# Editing a nanobody against a PIN family toxin

Target, a putative PIN family toxin component of a toxin-antitoxin system from the DPANN group: MTKIKAVLDTNIILSSIFWRGKEHEVVKKGLEGDYVLVTSKDIVDEVVRTLRDKFRFPEDKIEELLALLKNFCEIITIKTRLKIVTEDPTDDKIIETAVDGNADFIVTGDKHLLKLKEHKGIKIMSSGEFLELIGR

Starting nanobody: QVQLVEYGGGSVQAGGYLRLSCVASGSISNIYDMGWYRQAPGKERELVASINMFDIPNYADSVKGRFTISRDNAKNTVYLQMNSLKPEDTAVYYCAAEQLTGRISEYWGQGTQVTVSS

Here is the predicted structure of the unmutated complex.
């Protein structure tokens, strides 16, 4: 059986670092190999900037995060530029990552992305919905 | 393989304090999370406190404000400071660690008894 591929919104990755909620469980299951966690340099760069600039993470912890993502995630470089989400161009990178990464799902809490429901066969769902899909 | 050894359990009166420590040894690279779980007789094991590789702690609601988790990475040791102990805190306390070696592997200590008398 081919494992499903999912892209996680930047805020799901960030929330997983700070809280043990549904976002933490989604990320943990990807690290465990229950699904293929697909991400991109653009998403990783946003996570790193937020941790460094807003949360003042020391550089050794940033390096540990980068090593973790490199070892346990599929990291792609976005080749396609899309103008799909008119209200927030930063959400375009989530969809672009999913398209270029051949993802089956996008996992997000963003209401604007969730309203799309799907893009090019890629289903968009919440952390709770995704956890139910992959068996908690 | 990772080995975990707990220290610091014992008996105290309600309102007292204890400090648990957990020393990790062996192949300890890439430990993602360490923490304390507890199990009272007839109950399921429950999370008490954890601290992740980014030094972000997480606590069960029942212990917030009373317990503090910390770690000393140079000594590969995680501490649980337990203040304002209640009889309901009586349990066997287990140290646990999650290691990323291609997949997440879980390791558990032998457990240490904490008994809080009224």
């Amino acid at each position: 059986m081919t494992k499903i591929k999912a892209v996680l919104d930047t805020n799901i990755i960030l929330s997983s670092i700070f809280w043990r909620g549904k976002e933490h469980e989604v990320v943990k299951k990807g690290l465990e190999g229950d699904y293929v966690l697909v991400t991109s340099k653009d998403i990783v760069d946003e996570v790193v900037r937020t941790l460094r600039d807003k949360f003042r993470f020391p550089e050794d912890k940033i390096e540990e995060l980068l090593a973790l993502l490199k070892n346990f995630c599929e990291i792609i470089t976005i080749k396609t530029r899309l103008k799909i989400v008119t209200e927030d161009p930063t959400d375009d990178k989530i969809i672009e990552t999913a398209v270029d990464g051949n993802a089956d799902f996008i996992v997000t809490g963003d209401k604007h992305l969730l309203k799309l429901k799907e893009h090019k066969g890629i289903k968009i769902m919440s952390s709770g919905e995704f956890l139910e899909l992959i068996g908690r | 393989q990772v080995q975990l050894v707990e220290y610091g359990g014992g008996s105290v009166q309600a309102g007292g304090y204890l400090r648990l420590s957990c020393v990790a040894s062996g192949s300890i690279s890439n430990i993602y999370d360490m923490g304390w779980y507890r199990q009272a007789p007839g109950k399921e094991r429950e999370l008490v406190a954890s601290i992740n590789m980014f030094d972000i702690p997480n606590y069960a609601d029942s212990v917030k404000g009373r317990f503090t988790i910390s770690r000393d990475n140079a000594k590969n040791t995680v501490y649980l400071q337990m203040n304002s102990l209640k009889p309901e805190d009586t349990a066997v306390y287990y140290c646990a660690a999650e290691q990323l070696t291609g997949r997440i592997s879980e390791y558990w200590g032998q457990g240490t008894q904490v008994t809080v008398s009224s």

The target site combines helical hydrophobic residues (Ile17, Phe18, Leu31, Leu65, Leu68, Phe72), helical charges (Lys28, Glu32, Lys61, Glu64) and loop residues (Trp19, Arg20, Gly33, Phe57). All structures and outcomes are computed, and none is confirmed by experiment.

Each candidate edits the baseline, the best binder so far. Numbering is sequential along each chain rather than by an antibody scheme.

## Candidate 1

Q: The binder gets glutamate in place of Asp33, threonine in place of Ile56, isoleucine in place of Leu100 and serine in place of Arg103. Respectively, the old residues pair with target Arg20, touch target Phe18, cover target Leu68 and Phe72, and graze target Glu32 and Phe72. Which way does predicted affinity move?

A: Sharply downward. No reliable pose emerges, and the edits' effects cannot be separated.

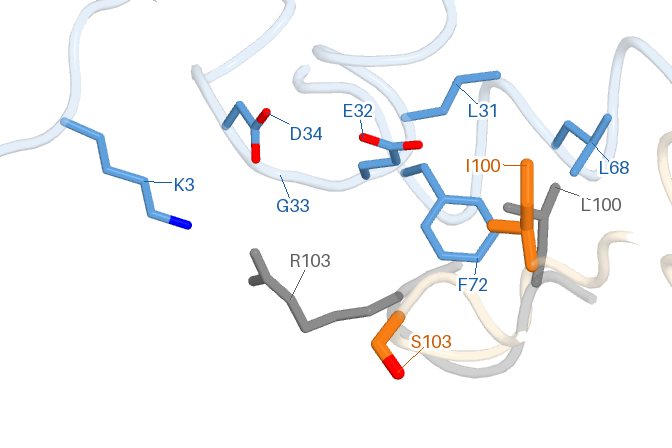
Isoleucine in place of Leu100 and serine in place of Arg103 near target Glu32, Leu68 and Phe72, with old side chains gray, new ones orange and target residues blue. The close-ups each come from a single predicted structure, whose polar contacts are dashed; the text counts only contacts that most of the models share.

## Candidate 2

Q: Binder Phe54 nestles against target Ile17, Phe57 and Leu65. Binder Asp55 and Glu98 pair with target Lys61 and Lys28, respectively, and binder Ile104 touches target Lys28 and Glu32. With glutamate in place of Phe54 and Ile104, and tyrosine in place of Asp55 and Glu98, does predicted binding go down?

A: Yes, steeply, leaving the pose uncertain. Losing salt bridges and pushing charge into a hydrophobic patch could both contribute.

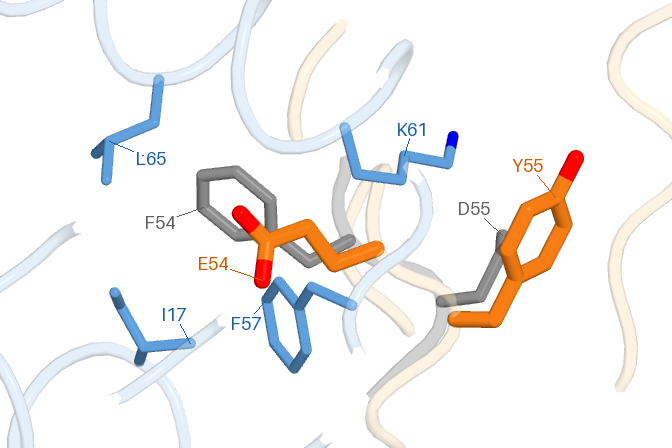
Glutamate in place of Phe54 and tyrosine in place of Asp55, overlaid on the baseline pose near target Phe57 and Lys61.

## Candidate 3

Q: Binder Asn58 rests against target Arg20. How does predicted affinity change with isoleucine in place of Asn58?

A: It holds about steady, so the baseline stays. Isoleucine touches target Trp19 as well as Arg20, suggesting that a polar side chain is optional here.

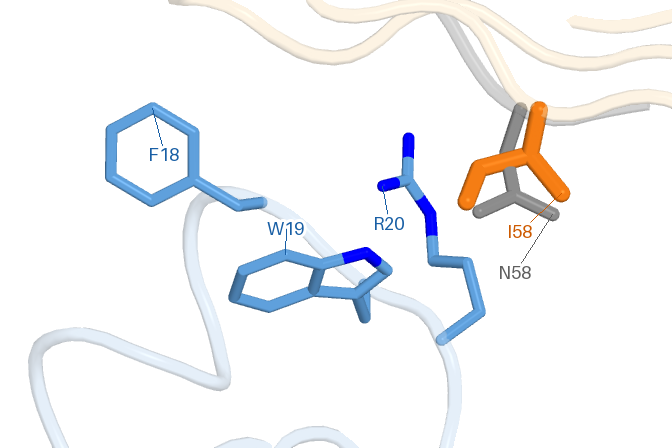
Isoleucine in place of Asn58 near target Trp19 and Arg20.

## Candidate 4

Q: Binder Asn52 hydrogen-bonds to the backbone of target Ile17. With isoleucine in place of Asn52, is the modelled complex more or less stable?

A: Much less stable, with no dependable pose. Isoleucine's side chain cannot hydrogen-bond, which probably leaves that target backbone group without a partner.

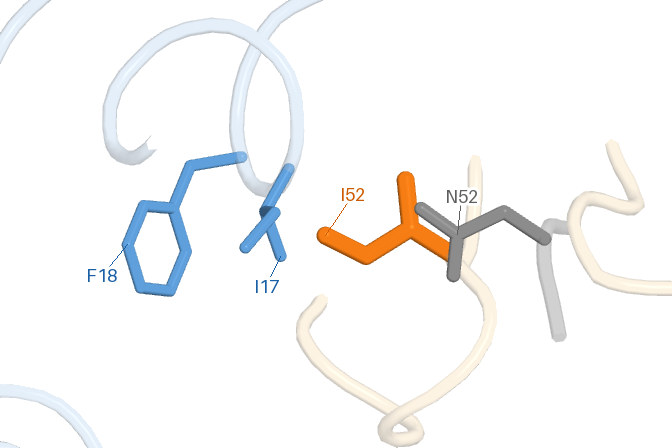
Isoleucine in place of Asn52 near target Ile17 and Phe18.

## Candidate 5

Q: Binder Met53 lies against target Glu64, and its backbone hydrogen-bonds to target Lys61. Does tyrosine in place of Met53 disrupt predicted association?

A: Yes, severely, and the binder's placement becomes uncertain. A rigid ring may not fit where flexible methionine does.

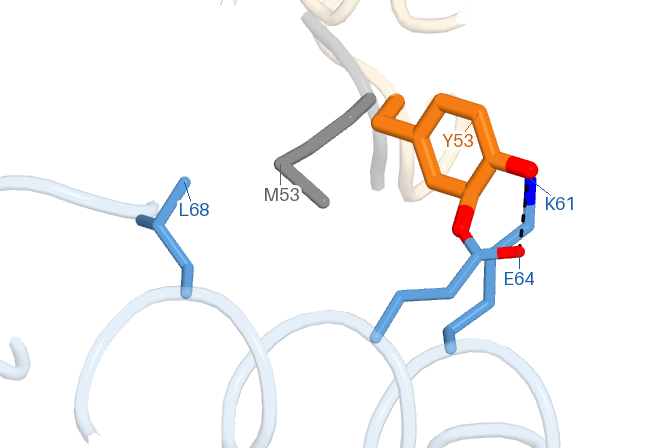
Tyrosine in place of Met53 near target Lys61, Glu64 and Leu68.

## Candidate 6

Q: Binder Tyr32, in CDR1, touches target Leu31. Would you expect methionine in place of Tyr32 to loosen the binder's hold?

A: No, the predicted hold tightens, and this becomes the baseline. Methionine reaches target Leu68, perhaps following the hydrophobic surface better than a ring. Binder Arg103 gains a salt bridge to target Asp34, and binder Ile104 a backbone hydrogen bond to target Glu32. Binder Leu47 and Leu100 lose contact with target Arg20 and Leu68, respectively.

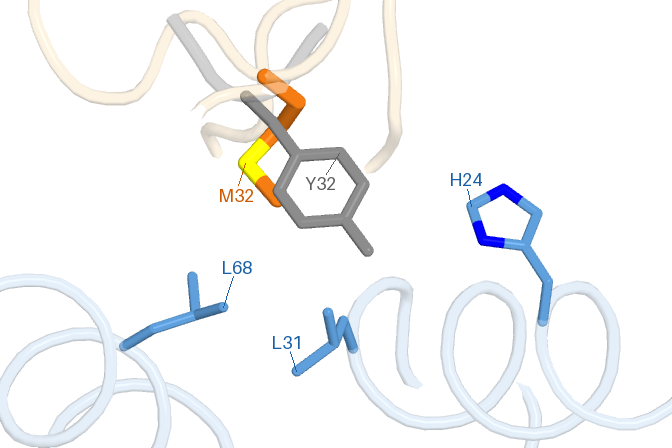
Methionine in place of Tyr32 near target Leu31 and Leu68.

## Candidate 7

Q: In CDR3, binder Arg103 pairs with target Asp34, while binder Ile104 contacts target Lys28 and Glu32. Where does predicted affinity go with asparagine in place of Arg103 and leucine in place of Ile104?

A: Far downward, without a trustworthy pose. The lost charge, the altered shape or both could be responsible.

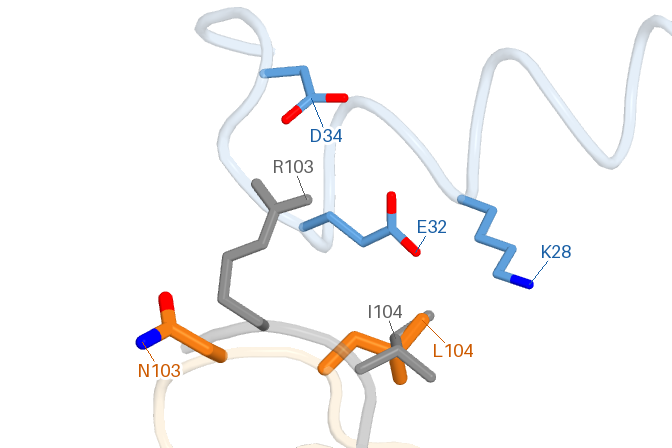
Asparagine in place of Arg103 and leucine in place of Ile104 near target Lys28, Glu32 and Asp34.

## Candidate 8

Q: The binder gets tryptophan in place of Asn30, glutamine in place of Glu98, and tyrosine in place of Asp33 and Ile104. Respectively, the old residues graze target Phe72, pair with target Lys28, pair with target Arg20, and contact target Lys28 and Glu32. Does predicted binding drop?

A: Yes, greatly, and no clear pose remains. Removing salt bridges while adding bulky rings plausibly costs both attraction and fit.

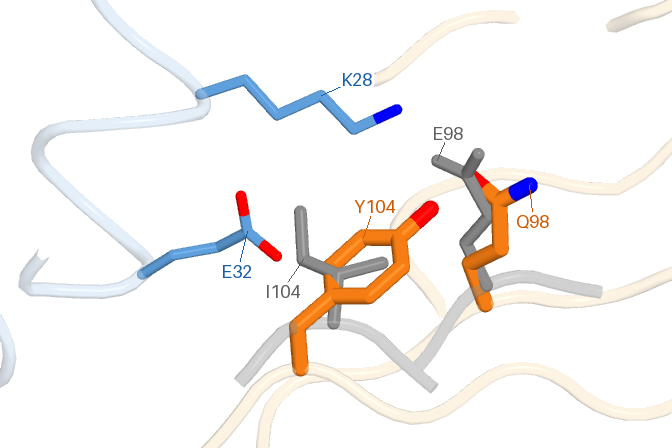
Glutamine in place of Glu98 and tyrosine in place of Ile104, overlaid on the baseline pose near target Lys28 and Glu32.

## Candidate 9

Q: Binder Ile104 sits against target Lys28 and Glu32. What happens to predicted affinity with only leucine in place of Ile104?

A: It falls sharply, with no reliable pose. These side chains are isomers, so branching seems to matter. This edit alone could account for candidate 7.

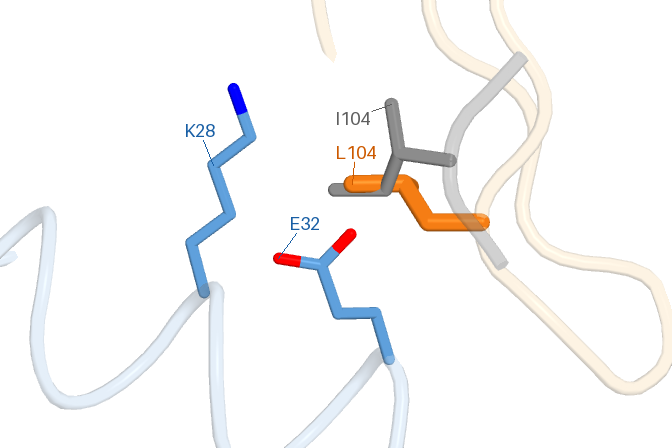
Leucine in place of Ile104 near target Lys28 and Glu32.

## Candidate 10

Q: The binder gets tyrosine in place of Asp33 and Asn52, threonine in place of Phe54 and valine in place of Ile104. In order, the old residues engage the target's Arg20, Ile17 backbone, hydrophobic patch around Phe57, and Lys28 and Glu32. Is the modelled complex more or less stable?

A: Far less stable, and its geometry is uncertain. Lost polar pairings and reduced hydrophobic coverage may add up.

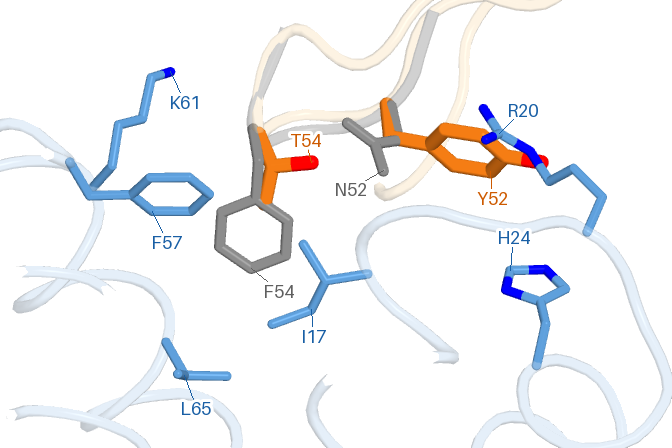
Tyrosine in place of Asn52 and threonine in place of Phe54, overlaid on the baseline pose near target Ile17, Phe57 and Leu65.

## Candidate 11

Q: In CDR2, binder Asn52 bonds to target Ile17's backbone, and binder Ile56 touches target Phe18. Do lysine in place of Asn52 and tyrosine in place of Ile56 disrupt predicted association?

A: Yes, badly, leaving no convincing pose. As in candidate 4, the short amide may be missed, though tyrosine could also crowd the site.

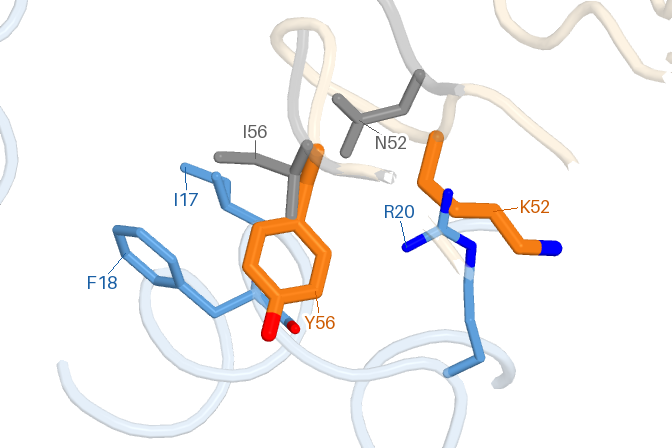
Lysine in place of Asn52 and tyrosine in place of Ile56, overlaid on the baseline pose near target Ile17 and Phe18.

## Candidate 12

Q: Binder Ile104 contacts target Lys28 and Glu32, while binder Glu106 has no lasting target contact. Would you expect leucine in place of Ile104 and threonine in place of Glu106 to loosen the hold?

A: No, the predicted hold tightens, and both edits join the baseline. Leucine keeps those neighbors and adds target Leu31, including a hydrogen bond between backbones. Threonine only brushes target Lys28. Binder Phe54 and Ile56 gain packing against target Lys61 and Ile17, respectively, while binder Asp55 and Arg103 lose their salt bridges.

Comparison with candidate 9 shows that threonine makes the difference when leucine is present. Its faint contact does not explain why; perhaps CDR3 settles differently.

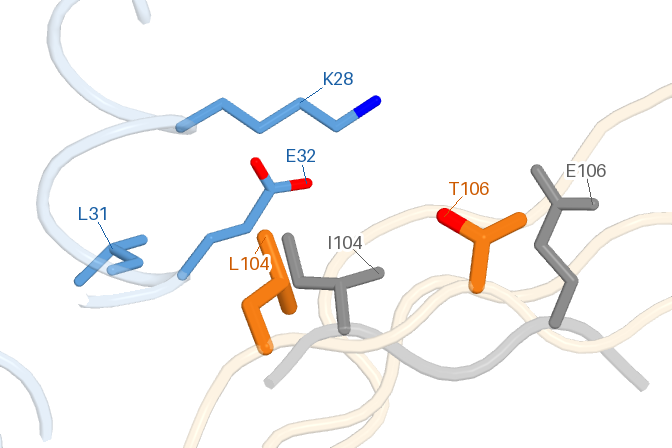
Leucine in place of Ile104 and threonine in place of Glu106 near target Lys28, Leu31 and Glu32.

## Candidate 13

Q: Binder Met53 touches target Glu64 and bonds through its backbone to target Lys61. Which way does predicted affinity move with glycine in place of Met53?

A: Steeply downward, with the pose unresolved. Glycine removes packing and may slacken the loop. Together with the tyrosine result, this suggests a need for adaptable bulk.

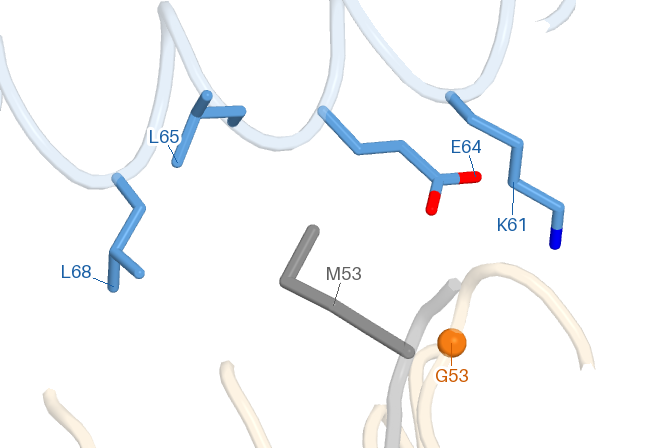
Glycine in place of Met53 near target Lys61, Glu64 and Leu68.

## Candidate 14

Q: The binder gets leucine in place of Phe54, phenylalanine in place of Leu100, alanine in place of Gly102 and methionine in place of Leu104. Respectively, the old residues cover the patch around target Phe57, touch target Leu68 and Phe72, skim target Phe72, and meet target Lys28, Leu31 and Glu32. Does predicted binding go down?

A: Yes, by a wide margin, with no dependable pose. All the replacements are nonpolar, so shape probably matters, though no single edit can be blamed.

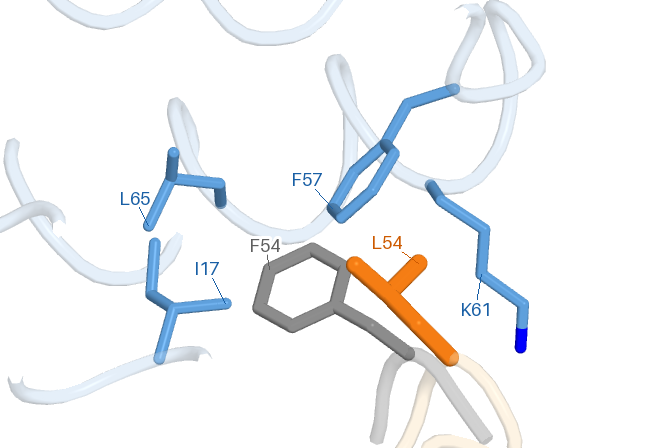
Leucine in place of Phe54, overlaid on the baseline pose near target Ile17, Phe57 and Leu65.

## Candidate 15

Q: The binder gets threonine in place of Ile28, isoleucine in place of Pro57, asparagine in place of Arg103 and arginine in place of Ser105. Of these, only Arg103 makes steady contact, touching target Glu32 and Gly33 near target Lys3. How does predicted affinity change?

A: It rises, and all four edits enter the baseline. Asparagine touches target Glu32 and hydrogen-bonds to its backbone; the other new residues make no lasting contact. Binder Ser50 loses packing against target Arg20, binder Glu98 a salt bridge to it, and binder Ile56 its contact with target Ile17. The new bond and reduced repulsion from target Lys3 may help, but no edit is isolated.

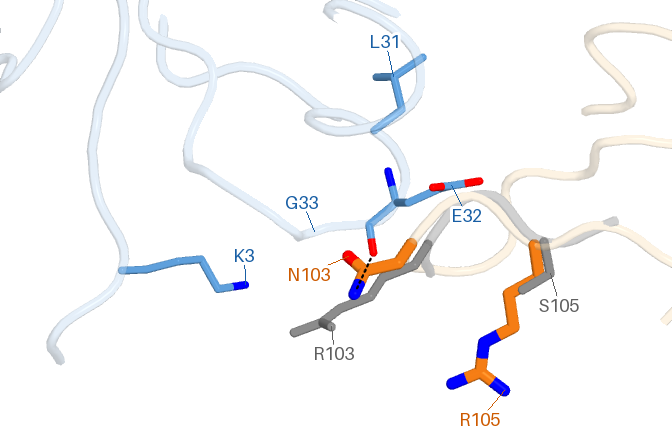
Asparagine in place of Arg103 and arginine in place of Ser105, shown with target Lys3, Glu32 and Gly33.

## What the predictions favor

Candidate 15 is the best design overall: QVQLVEYGGGSVQAGGYLRLSCVASGSTSNIMDMGWYRQAPGKERELVASINMFDIINYADSVKGRFTISRDNAKNTVYLQMNSLKPEDTAVYYCAAEQLTGNLRTYWGQGTQVTVSS

It carries the edits of candidates 6, 12 and 15. Its predicted binding is far better than the starting design's, with moderate confidence in the interface.

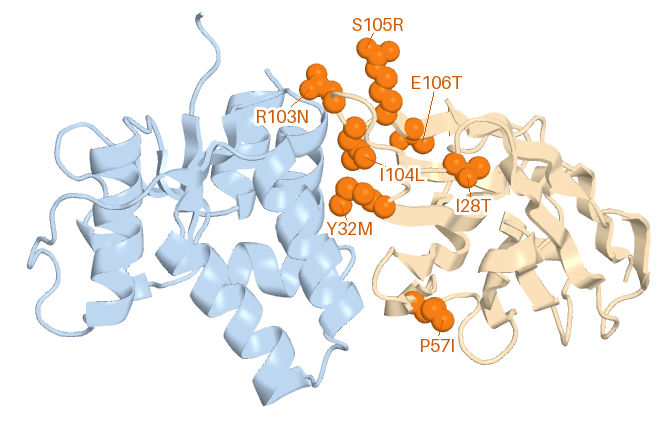
The final complex, target pale blue and binder pale orange, with side chains that differ from the start as orange spheres.

In binder CDR1, the predictions favor flexible, hydrophobic Met32 against target Leu31 and Leu68, and retain acidic Asp33 opposite target Arg20. Binder Tyr37 and Ser50 also hydrogen-bond to that arginine.

In CDR2, single edits support binder Asn52, a small hydrogen-bond donor, and Met53, a pliable packing residue. Binder Phe54 and Ile56 cover the hydrophobic surface around target Ile17 and Phe18, although they are tested only in combination. Binder position 58 accepts asparagine or isoleucine.

In CDR3, the favored binder sets acidic Glu98 against target Lys28, aliphatic Leu100 against target Leu68 and Phe72, and neutral Asn103 against target Glu32. Binder Leu104 is favored when accompanied by Thr106.

The predictions argue against isoleucine at binder position 52, tyrosine or glycine at 53, leucine at 104 on its own, and replacing several of the main contact residues at once.